Engineer: How does a nanobody grip a patch of greasy helical surface bordered by both acidic and basic side chains, when any charge it buries gives up its water?

Analyst: That is the problem posed by this site on HA254_00105, an archaeal UPF0235 protein. Every structure and binding effect discussed here is computed, and none is measured.

Engineer: The target sequence is: MVIDSQNAELDLEIIANSREFGIAGFNPWTNALRVKVKAKPLKGEANREILNGLAEIFGRKTEIIRGEKNRKKRILVKGISWPELKKLIQAIQKT

The starting nanobody is: QVQLVESGGGLVQPGRSLRLSCAASGYTLRIYYMAWYRQAPGKQRELVASIYVDALIYYADSVKGRFTISRDNGKNTVYLQMNSLKPEDTAVYYCNVGGDKYWGQGTQVTVSS

The predicted pose of the binder on its target:
């Protein structure tokens, strides 16, 4: 069941100026998701690409809660618990 | 550019079955999340079932055991097999891809004696 009131926090490491948007890996020691974005380091464009892209992948709304101007960021993923989000990330990486 | 085309709705008697399909086109990235929502007149749209990449599947309690979601990743198509239909399943059913981003126009399902 994925409809609940819990939200999950997820650490990101952003790789800018990539050919394509996507998940580049997951560090199980730090629980940080490596995310590549096409945007250059312009105001707000990378953040919009990150939030829209990850919301599309997770099927859940996302927002930045820390590191808005930093390549290391923390996001909130709404309506999912951390254990369930971690399972989703692991499933995505097997593909 | 992205288009979602639902099909398979109709008018059926209680206890019968329908199978909905939704084909996604124009999507250049891999589709990880696909879902079915429904909206009855005067009610909010509600999640019916969702499926992630490797068949992590979720159902609303009201449809567990009766509905089955599946997908064909080669065709970017999601299906909803609806068995043992009840009048309370009457709604417009919407296909959803990418969270709140892409929605079909909906297909009507009416369950009535």
């Amino acid at each position: 069941m994925v409809i609940d009131s819990q939200n999950a926090e997820l650490d990101l490491e952003i790789i800018a100026n990539s050919r394509e948007f996507g998940i580049a890996g997951f560090n199980p020691w730090t629980n940080a998701l490596r995310v590549k974005v096409k945007a250059k380091p312009l105001k707000g464009e990378a953040n919009r690409e990150i939030l829209n892209g990850l919301a599309e992948i997770f099927g859940r709304k996302t927002e930045i809660i820390r590191g808005e101007k930093n390549r290391k960021k923390r996001i909130l993923v709404k309506g999912i618990s951390w254990p369930e989000l971690k399972k989703l990330i692991q499933a995505i990486q097997k593909t | 550019q992205v288009q979602l085309v639902e099909s398979g709705g109709g008018l059926v008697q209680p206890g019968r079955s329908l199978r909905l399909s939704c084909a996604a086109s124009g999507y250049t990235l891999r589709i990880y999340y696909m879902a079915w929502y429904r909206q009855a007149p005067g009610k909010q749209r509600e999640l019916v079932a969702s499926i992630y990449v490797d068949a992590l599947i979720y159902y609303a309690d009201s449809v567990k055991g009766r509905f089955t979601i599946s997908r064909d990743n080669g065709k970017n198509t999601v299906y909803l097999q609806m068995n043992s239909l009840k009048p309370e399943d009457t709604a417009v059913y919407y296909c959803n891809v990418g969270g709140d981003k892409y929605w079909g126009q909906g297909t009507q399902v009416t369950v009535s004696s």

Numbering runs sequentially along each chain, with no antibody scheme. How do the two meet?

Analyst: The binder's CDR1 loop lies along the target's Glu56, Ile57 and Gly59 and reaches its Ile92 and Thr95. CDR2 covers the target's Phe58 and Leu88, while CDR3 pairs charges with its Glu56 and Lys61. Each swap alters the binder and is judged against the incumbent, the best design so far.

Engineer: What happens with tyrosine 27 to glutamate, in CDR1?

Analyst: That design is expected to be a weaker binder. Tyr27 rests against the target's Glu56 and hydrogen-bonds to it. With glutamate, the complex cannot be placed reliably, so the new contacts are unknown, but two neighbouring carboxylates would probably repel.

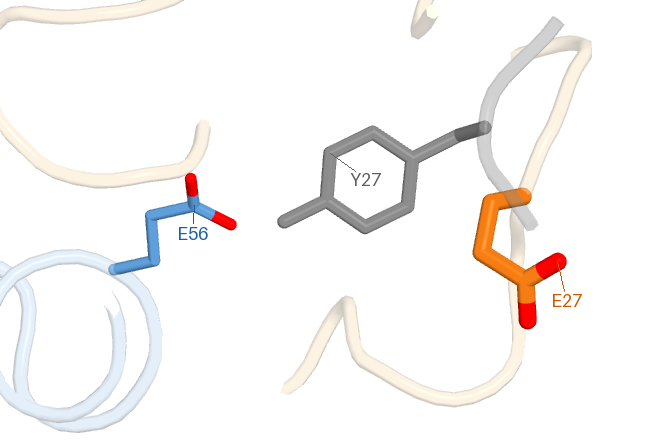
Tyrosine 27 to glutamate beside the target's Glu56, with the old side chain gray, the new one orange and target residues blue. Here and below, any dashes link polar atoms that lie close in one sampled model; some don't hold up in repeat predictions, and the text doesn't count them.

Engineer: And tyrosine 52 to isoleucine, in CDR2?

Analyst: A stronger binder is expected, and it becomes the incumbent. Isoleucine lies against the target's Phe58 and Leu88, just as tyrosine does. A compact side chain without a hydroxyl may suit that oily patch better. Elsewhere, the binder's Leu47 leaves the target's Ile3 and its Tyr58 leaves the target's Met1, so the gain comes despite lost contacts.

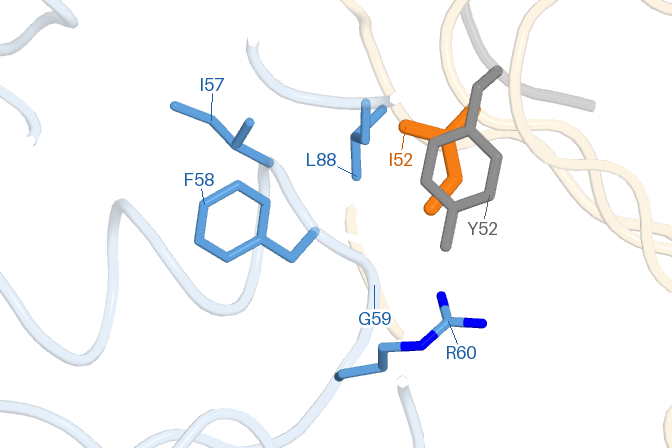
Tyrosine 52 to isoleucine, with the target's Ile57, Phe58, Gly59, Arg60 and Leu88.

Engineer: What about tyrosine 33 to lysine, in CDR1?

Analyst: We expect a much weaker binder. The tyrosine covers the target's Gly59, where the lack of a side chain lets a ring approach the backbone. The lysine design has no dependable pose. It presumably loses that flat contact, and brings a positive charge near the target's Arg60.

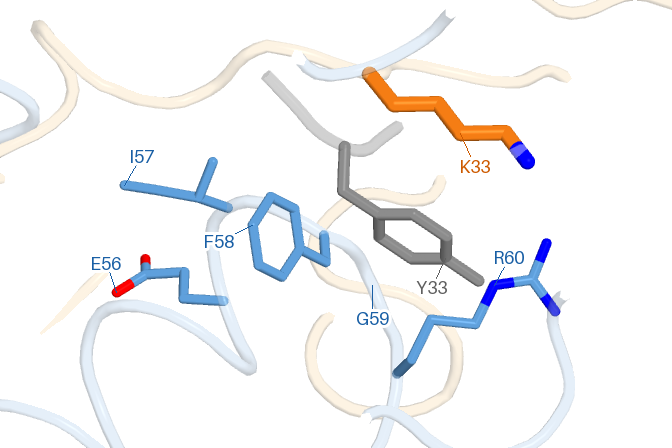
Tyrosine 33 to lysine, with the target's stretch from Glu56 to Arg60.

Engineer: How does leucine 29 to aspartate fare, in the same loop?

Analyst: It is expected to bind more weakly. Leu29 only grazes the target's Phe21 and Glu56, and the aspartate design's position is uncertain. An acid may be unwelcome near that glutamate, or the leucine may help shape the loop.

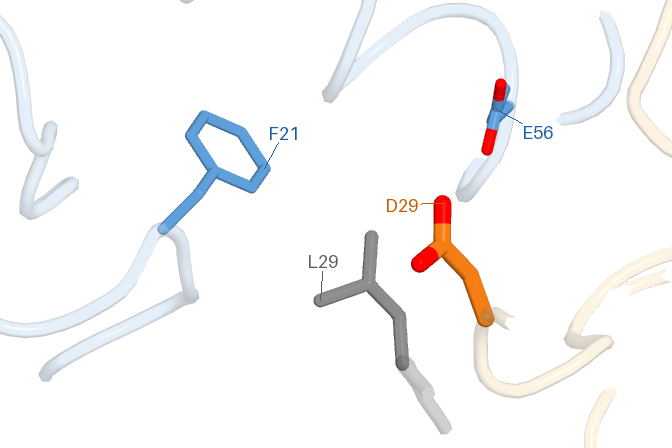
Leucine 29 to aspartate near the target's Phe21 and Glu56.

Engineer: Then tyrosine 32 to glutamate, also in CDR1?

Analyst: A far weaker binder is the expectation. Tyr32 sits against the target's Ile57 and Ile92, and no trustworthy arrangement emerges with glutamate. The likely cost is trading a broad ring for a charge that those isoleucines can neither pair with nor solvate.

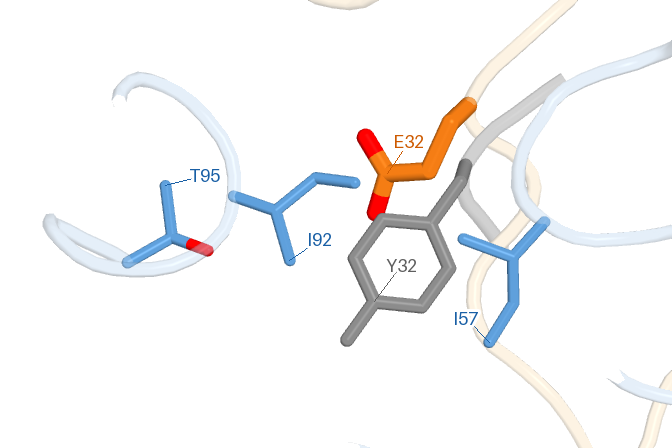
Tyrosine 32 to glutamate, with the target's Ile57, Ile92 and Thr95.

Engineer: Over in CDR3, what does lysine 101 to arginine do?

Analyst: Predicted binding is about the same, so lysine stays. Both form a salt bridge with the target's Glu56, and arginine also leans against it. The binder's Leu47 regains the target's Ile3, while its Ile52 loses the target's Phe58. Either positive group seems to serve.

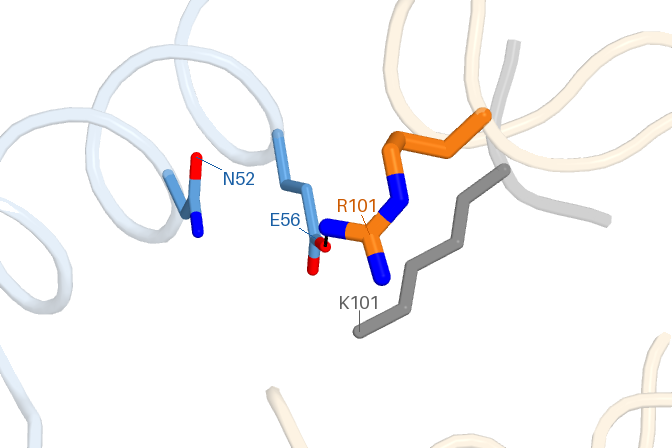
Lysine 101 to arginine, with the target's Asn52 and Glu56.

Engineer: And leucine 56 to tryptophan, in CDR2?

Analyst: This one is expected to be a weaker binder. In the incumbent, the leucine just brushes the target's Arg60, Ile80 and Glu84. Tryptophan leaves the pose unresolved. Its large ring may not fit there, though such light contacts give little to go on.

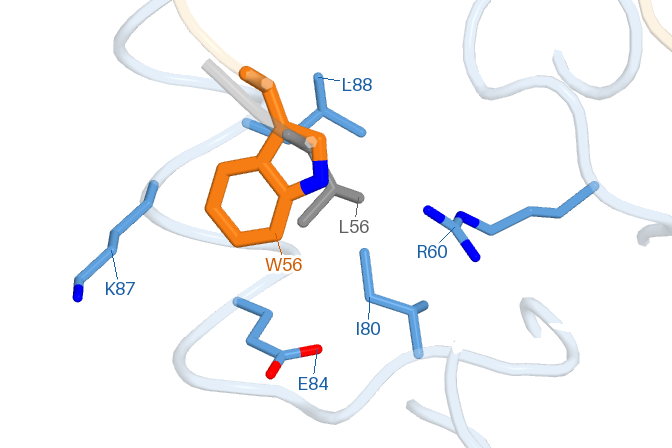
Leucine 56 to tryptophan among the target's Arg60, Ile80, Glu84, Lys87 and Leu88.

Engineer: What comes of glycine 99 to lysine, in CDR3?

Analyst: The prediction is a weaker binder. Glycine skims the target's Glu56 and Gly59, whereas lysine settles against that Gly59 without forming a salt bridge. The added contact doesn't explain the loss. Perhaps the loop needs glycine's flexibility.

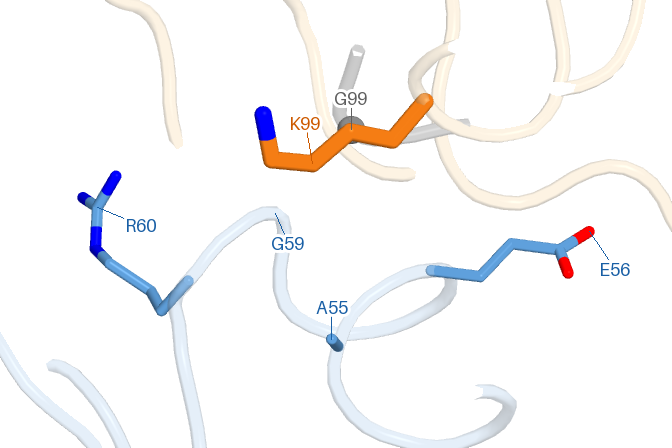
Glycine 99 to lysine, with the target's Ala55, Glu56, Gly59 and Arg60.

Engineer: Back in CDR1, what about arginine 30 to glutamate?

Analyst: Expect a weaker binder. Arg30 lies along the target's Thr95 and hydrogen-bonds to it, including to its backbone. The glutamate design cannot be positioned with confidence. Glutamate is shorter and cannot donate hydrogen bonds as arginine does. Since that threonine ends the modelled chain, a terminal carboxylate might also repel it.

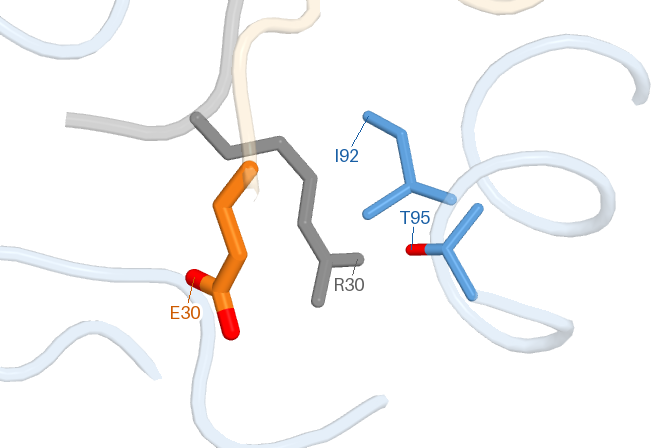
Arginine 30 to glutamate near the target's Ile92 and Thr95.

Engineer: How about aspartate 100 to tryptophan, in CDR3?

Analyst: No real change in binding is expected, and aspartate is kept. Its starting salt bridge with the target's Lys61 is absent in the incumbent, where it has no consistent partner. Tryptophan lies against the target's Arg60 and Lys61, but covering these flexible, water-loving side chains apparently earns little.

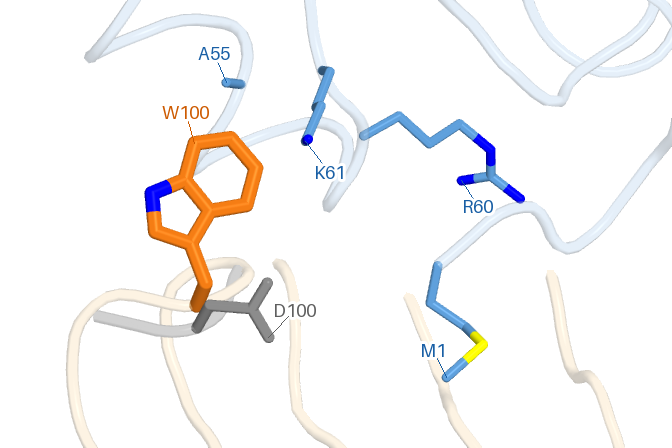
Aspartate 100 to tryptophan, with the target's Met1, Ala55, Arg60 and Lys61.

Engineer: And leucine 56 to glutamate, in CDR2?

Analyst: That is expected to be a much weaker binder. The leucine's faint contacts with the target's Arg60, Ile80 and Glu84 give way to an unreliable pose. An acid could pair with that arginine, but might also be repelled by the target's Glu84. Taken with the tryptophan result, this suggests a place for a medium-sized nonpolar side chain.

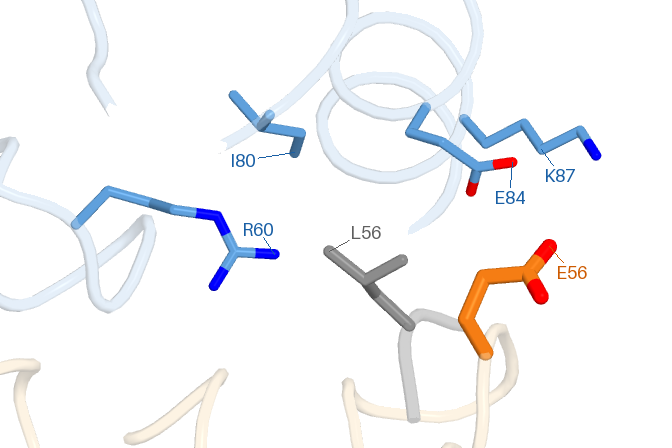
Leucine 56 to glutamate among the target's Arg60, Ile80, Glu84 and Lys87.

Engineer: What does tyrosine 58 to phenylalanine do, also in CDR2?

Analyst: Expected binding is essentially unchanged, and the incumbent stands. Tyrosine touches the target's Ile3, while phenylalanine holds no lasting contact. Neither the hydroxyl nor the ring's contact seems to contribute much.

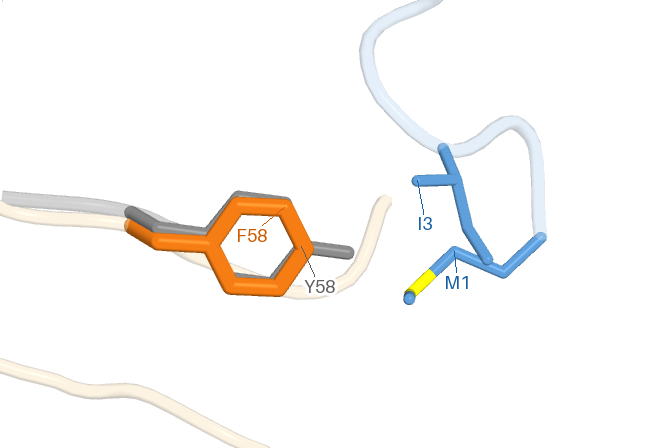
Tyrosine 58 to phenylalanine near the target's Met1 and Ile3.

Engineer: And glycine 98 to proline, in CDR3?

Analyst: The design is expected to be a far weaker binder. Gly98 makes only glancing contact with the target's Glu56, and the proline version has no well-defined placement. Proline restricts the backbone and removes an amide hydrogen, so it may distort the loop that carries the binder's Lys101.

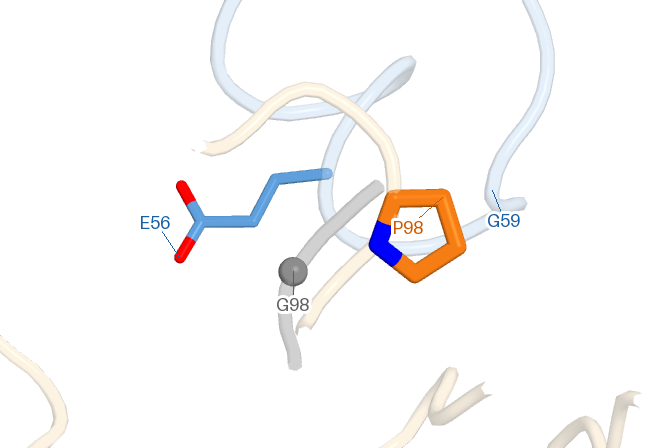
Glycine 98 to proline, laid onto the earlier design's pose, with the target's Glu56 and Gly59.

Engineer: What about tyrosine 58 to valine, in CDR2?

Analyst: It is expected to be a stronger binder, and takes over as incumbent, with Ile52 retained. Valine touches the target's Ile3 as tyrosine does, so the contacts alone don't account for the gain. Since phenylalanine makes no difference, smaller size or branching may matter more than losing the hydroxyl.

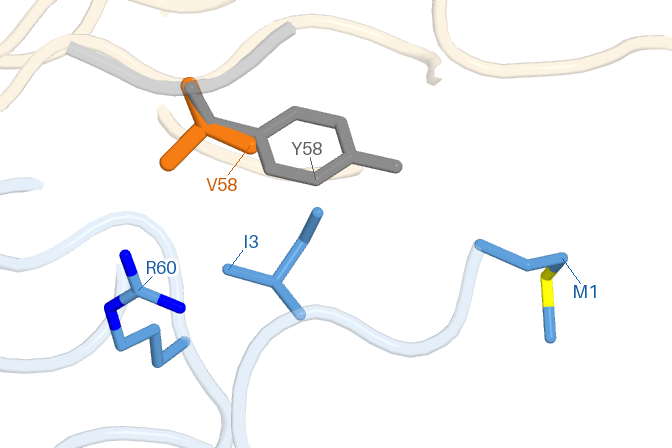
Tyrosine 58 to valine, with the target's Met1, Ile3 and Arg60.

Engineer: How does tyrosine 27 to arginine fare, in CDR1?

Analyst: A much stronger binder is expected, making this the incumbent. The hydrogen bond to the target's Glu56 becomes a salt bridge. Nearby, the binder's Ile31 gains contact with the target's Ile57 and Ile92, while its Tyr32 gives up the target's Ile92 and meets its Glu56. With glutamate weaker here and arginine stronger, charge matching is the natural inference, though the rearranged packing may help too.

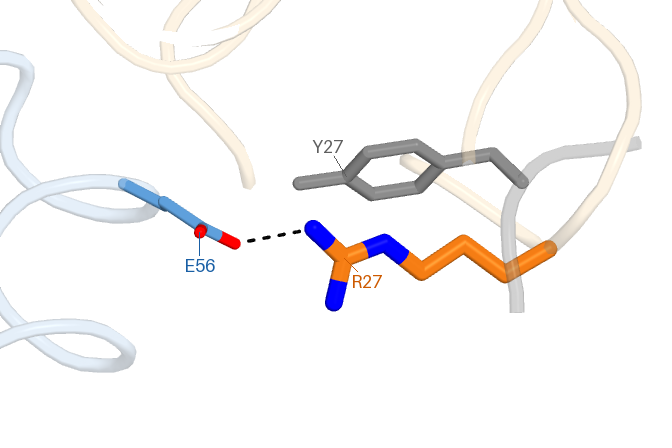
Tyrosine 27 to arginine beside the target's Glu56.

Engineer: And tyrosine 32 to methionine, in that loop?

Analyst: Here we expect a far weaker binder. Tyr32 now spans the target's Glu56 and Ile57, but methionine reaches only the glutamate. The binder's Val53 also moves from the target's Ile92 to its Ala91. Since both an acid and a flexible nonpolar chain do poorly here, the ring's breadth and rigidity probably matter.

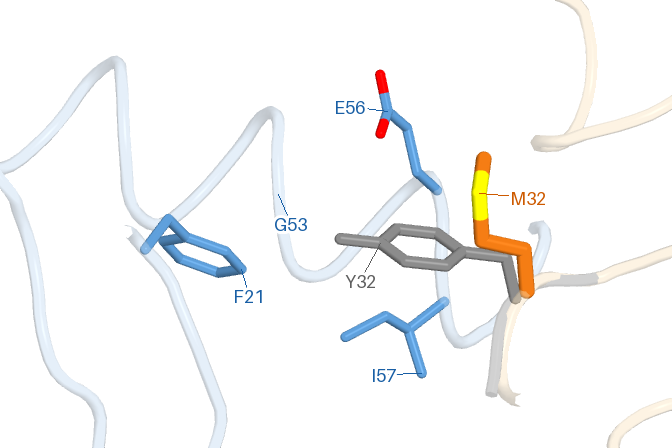
Tyrosine 32 to methionine, with the target's Phe21, Gly53, Glu56 and Ile57.

Engineer: What about isoleucine 31 to threonine, next to it?

Analyst: That design is expected to be a much weaker binder. Ile31 bridges the target's Ile57 and Ile92, and threonine keeps only the latter. The binder's Val53 picks up the target's Ala91, but its Arg30 loses a hydrogen bond to the target's Thr95. A shorter, polar side chain probably underfills this greasy spot and unsettles its neighbours.

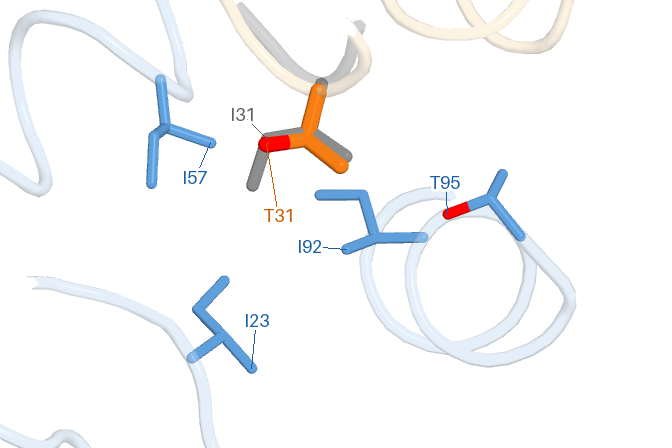
Isoleucine 31 to threonine, with the target's Ile23, Ile57, Ile92 and Thr95.

Engineer: Which design comes out best overall?

Analyst: The one carrying tyrosine 52 to isoleucine, tyrosine 58 to valine and tyrosine 27 to arginine. It is expected to be a much stronger binder than the start, although its modelled interface is only moderately certain.

Its sequence is: QVQLVESGGGLVQPGRSLRLSCAASGRTLRIYYMAWYRQAPGKQRELVASIIVDALIVYADSVKGRFTISRDNGKNTVYLQMNSLKPEDTAVYYCNVGGDKYWGQGTQVTVSS

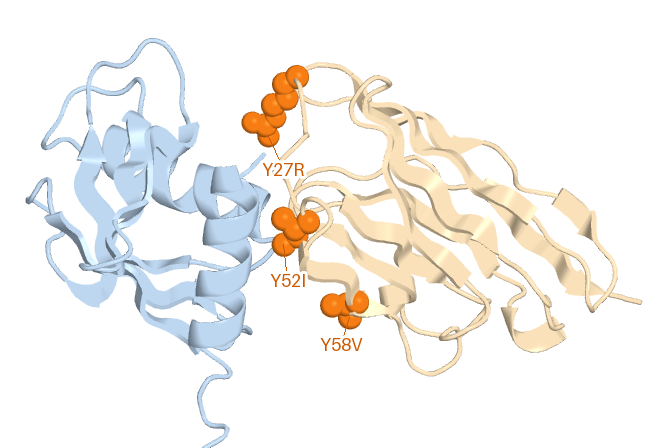
The whole final complex, with the target pale blue, the binder pale orange and the side chains that differ from the start as orange spheres.

Engineer: So what does this target want from a binder?

Analyst: The predictions favor positive charge around the target's Glu56, from the binder's Arg27 and a lysine or arginine at 101. They favor nonpolar cover beside it, with the binder's Ile31 across the target's Ile57 and Ile92, and its Tyr32 ring over the target's Glu56 and Ile57. The binder's Tyr33 covers the target's Phe58 and Gly59 and makes backbone hydrogen bonds to its Glu56 and Ile57, while the binder's Arg30 holds the target's Thr95.

In CDR2, the predictions favor modest aliphatic side chains: Ile52 on the target's Phe58 and Leu88, Leu56 on that same leucine, and valine at 58, although that valine has no steady contact in the final model. The binder's Val53, never varied, rests on the target's Ile92.

They disfavor acids at binder positions 27, 29, 30, 32 and 56, threonine at 31, methionine at 32, lysine at 33 and tryptophan at 56. They also favor keeping the CDR3 glycines, avoiding proline at 98 and lysine at 99.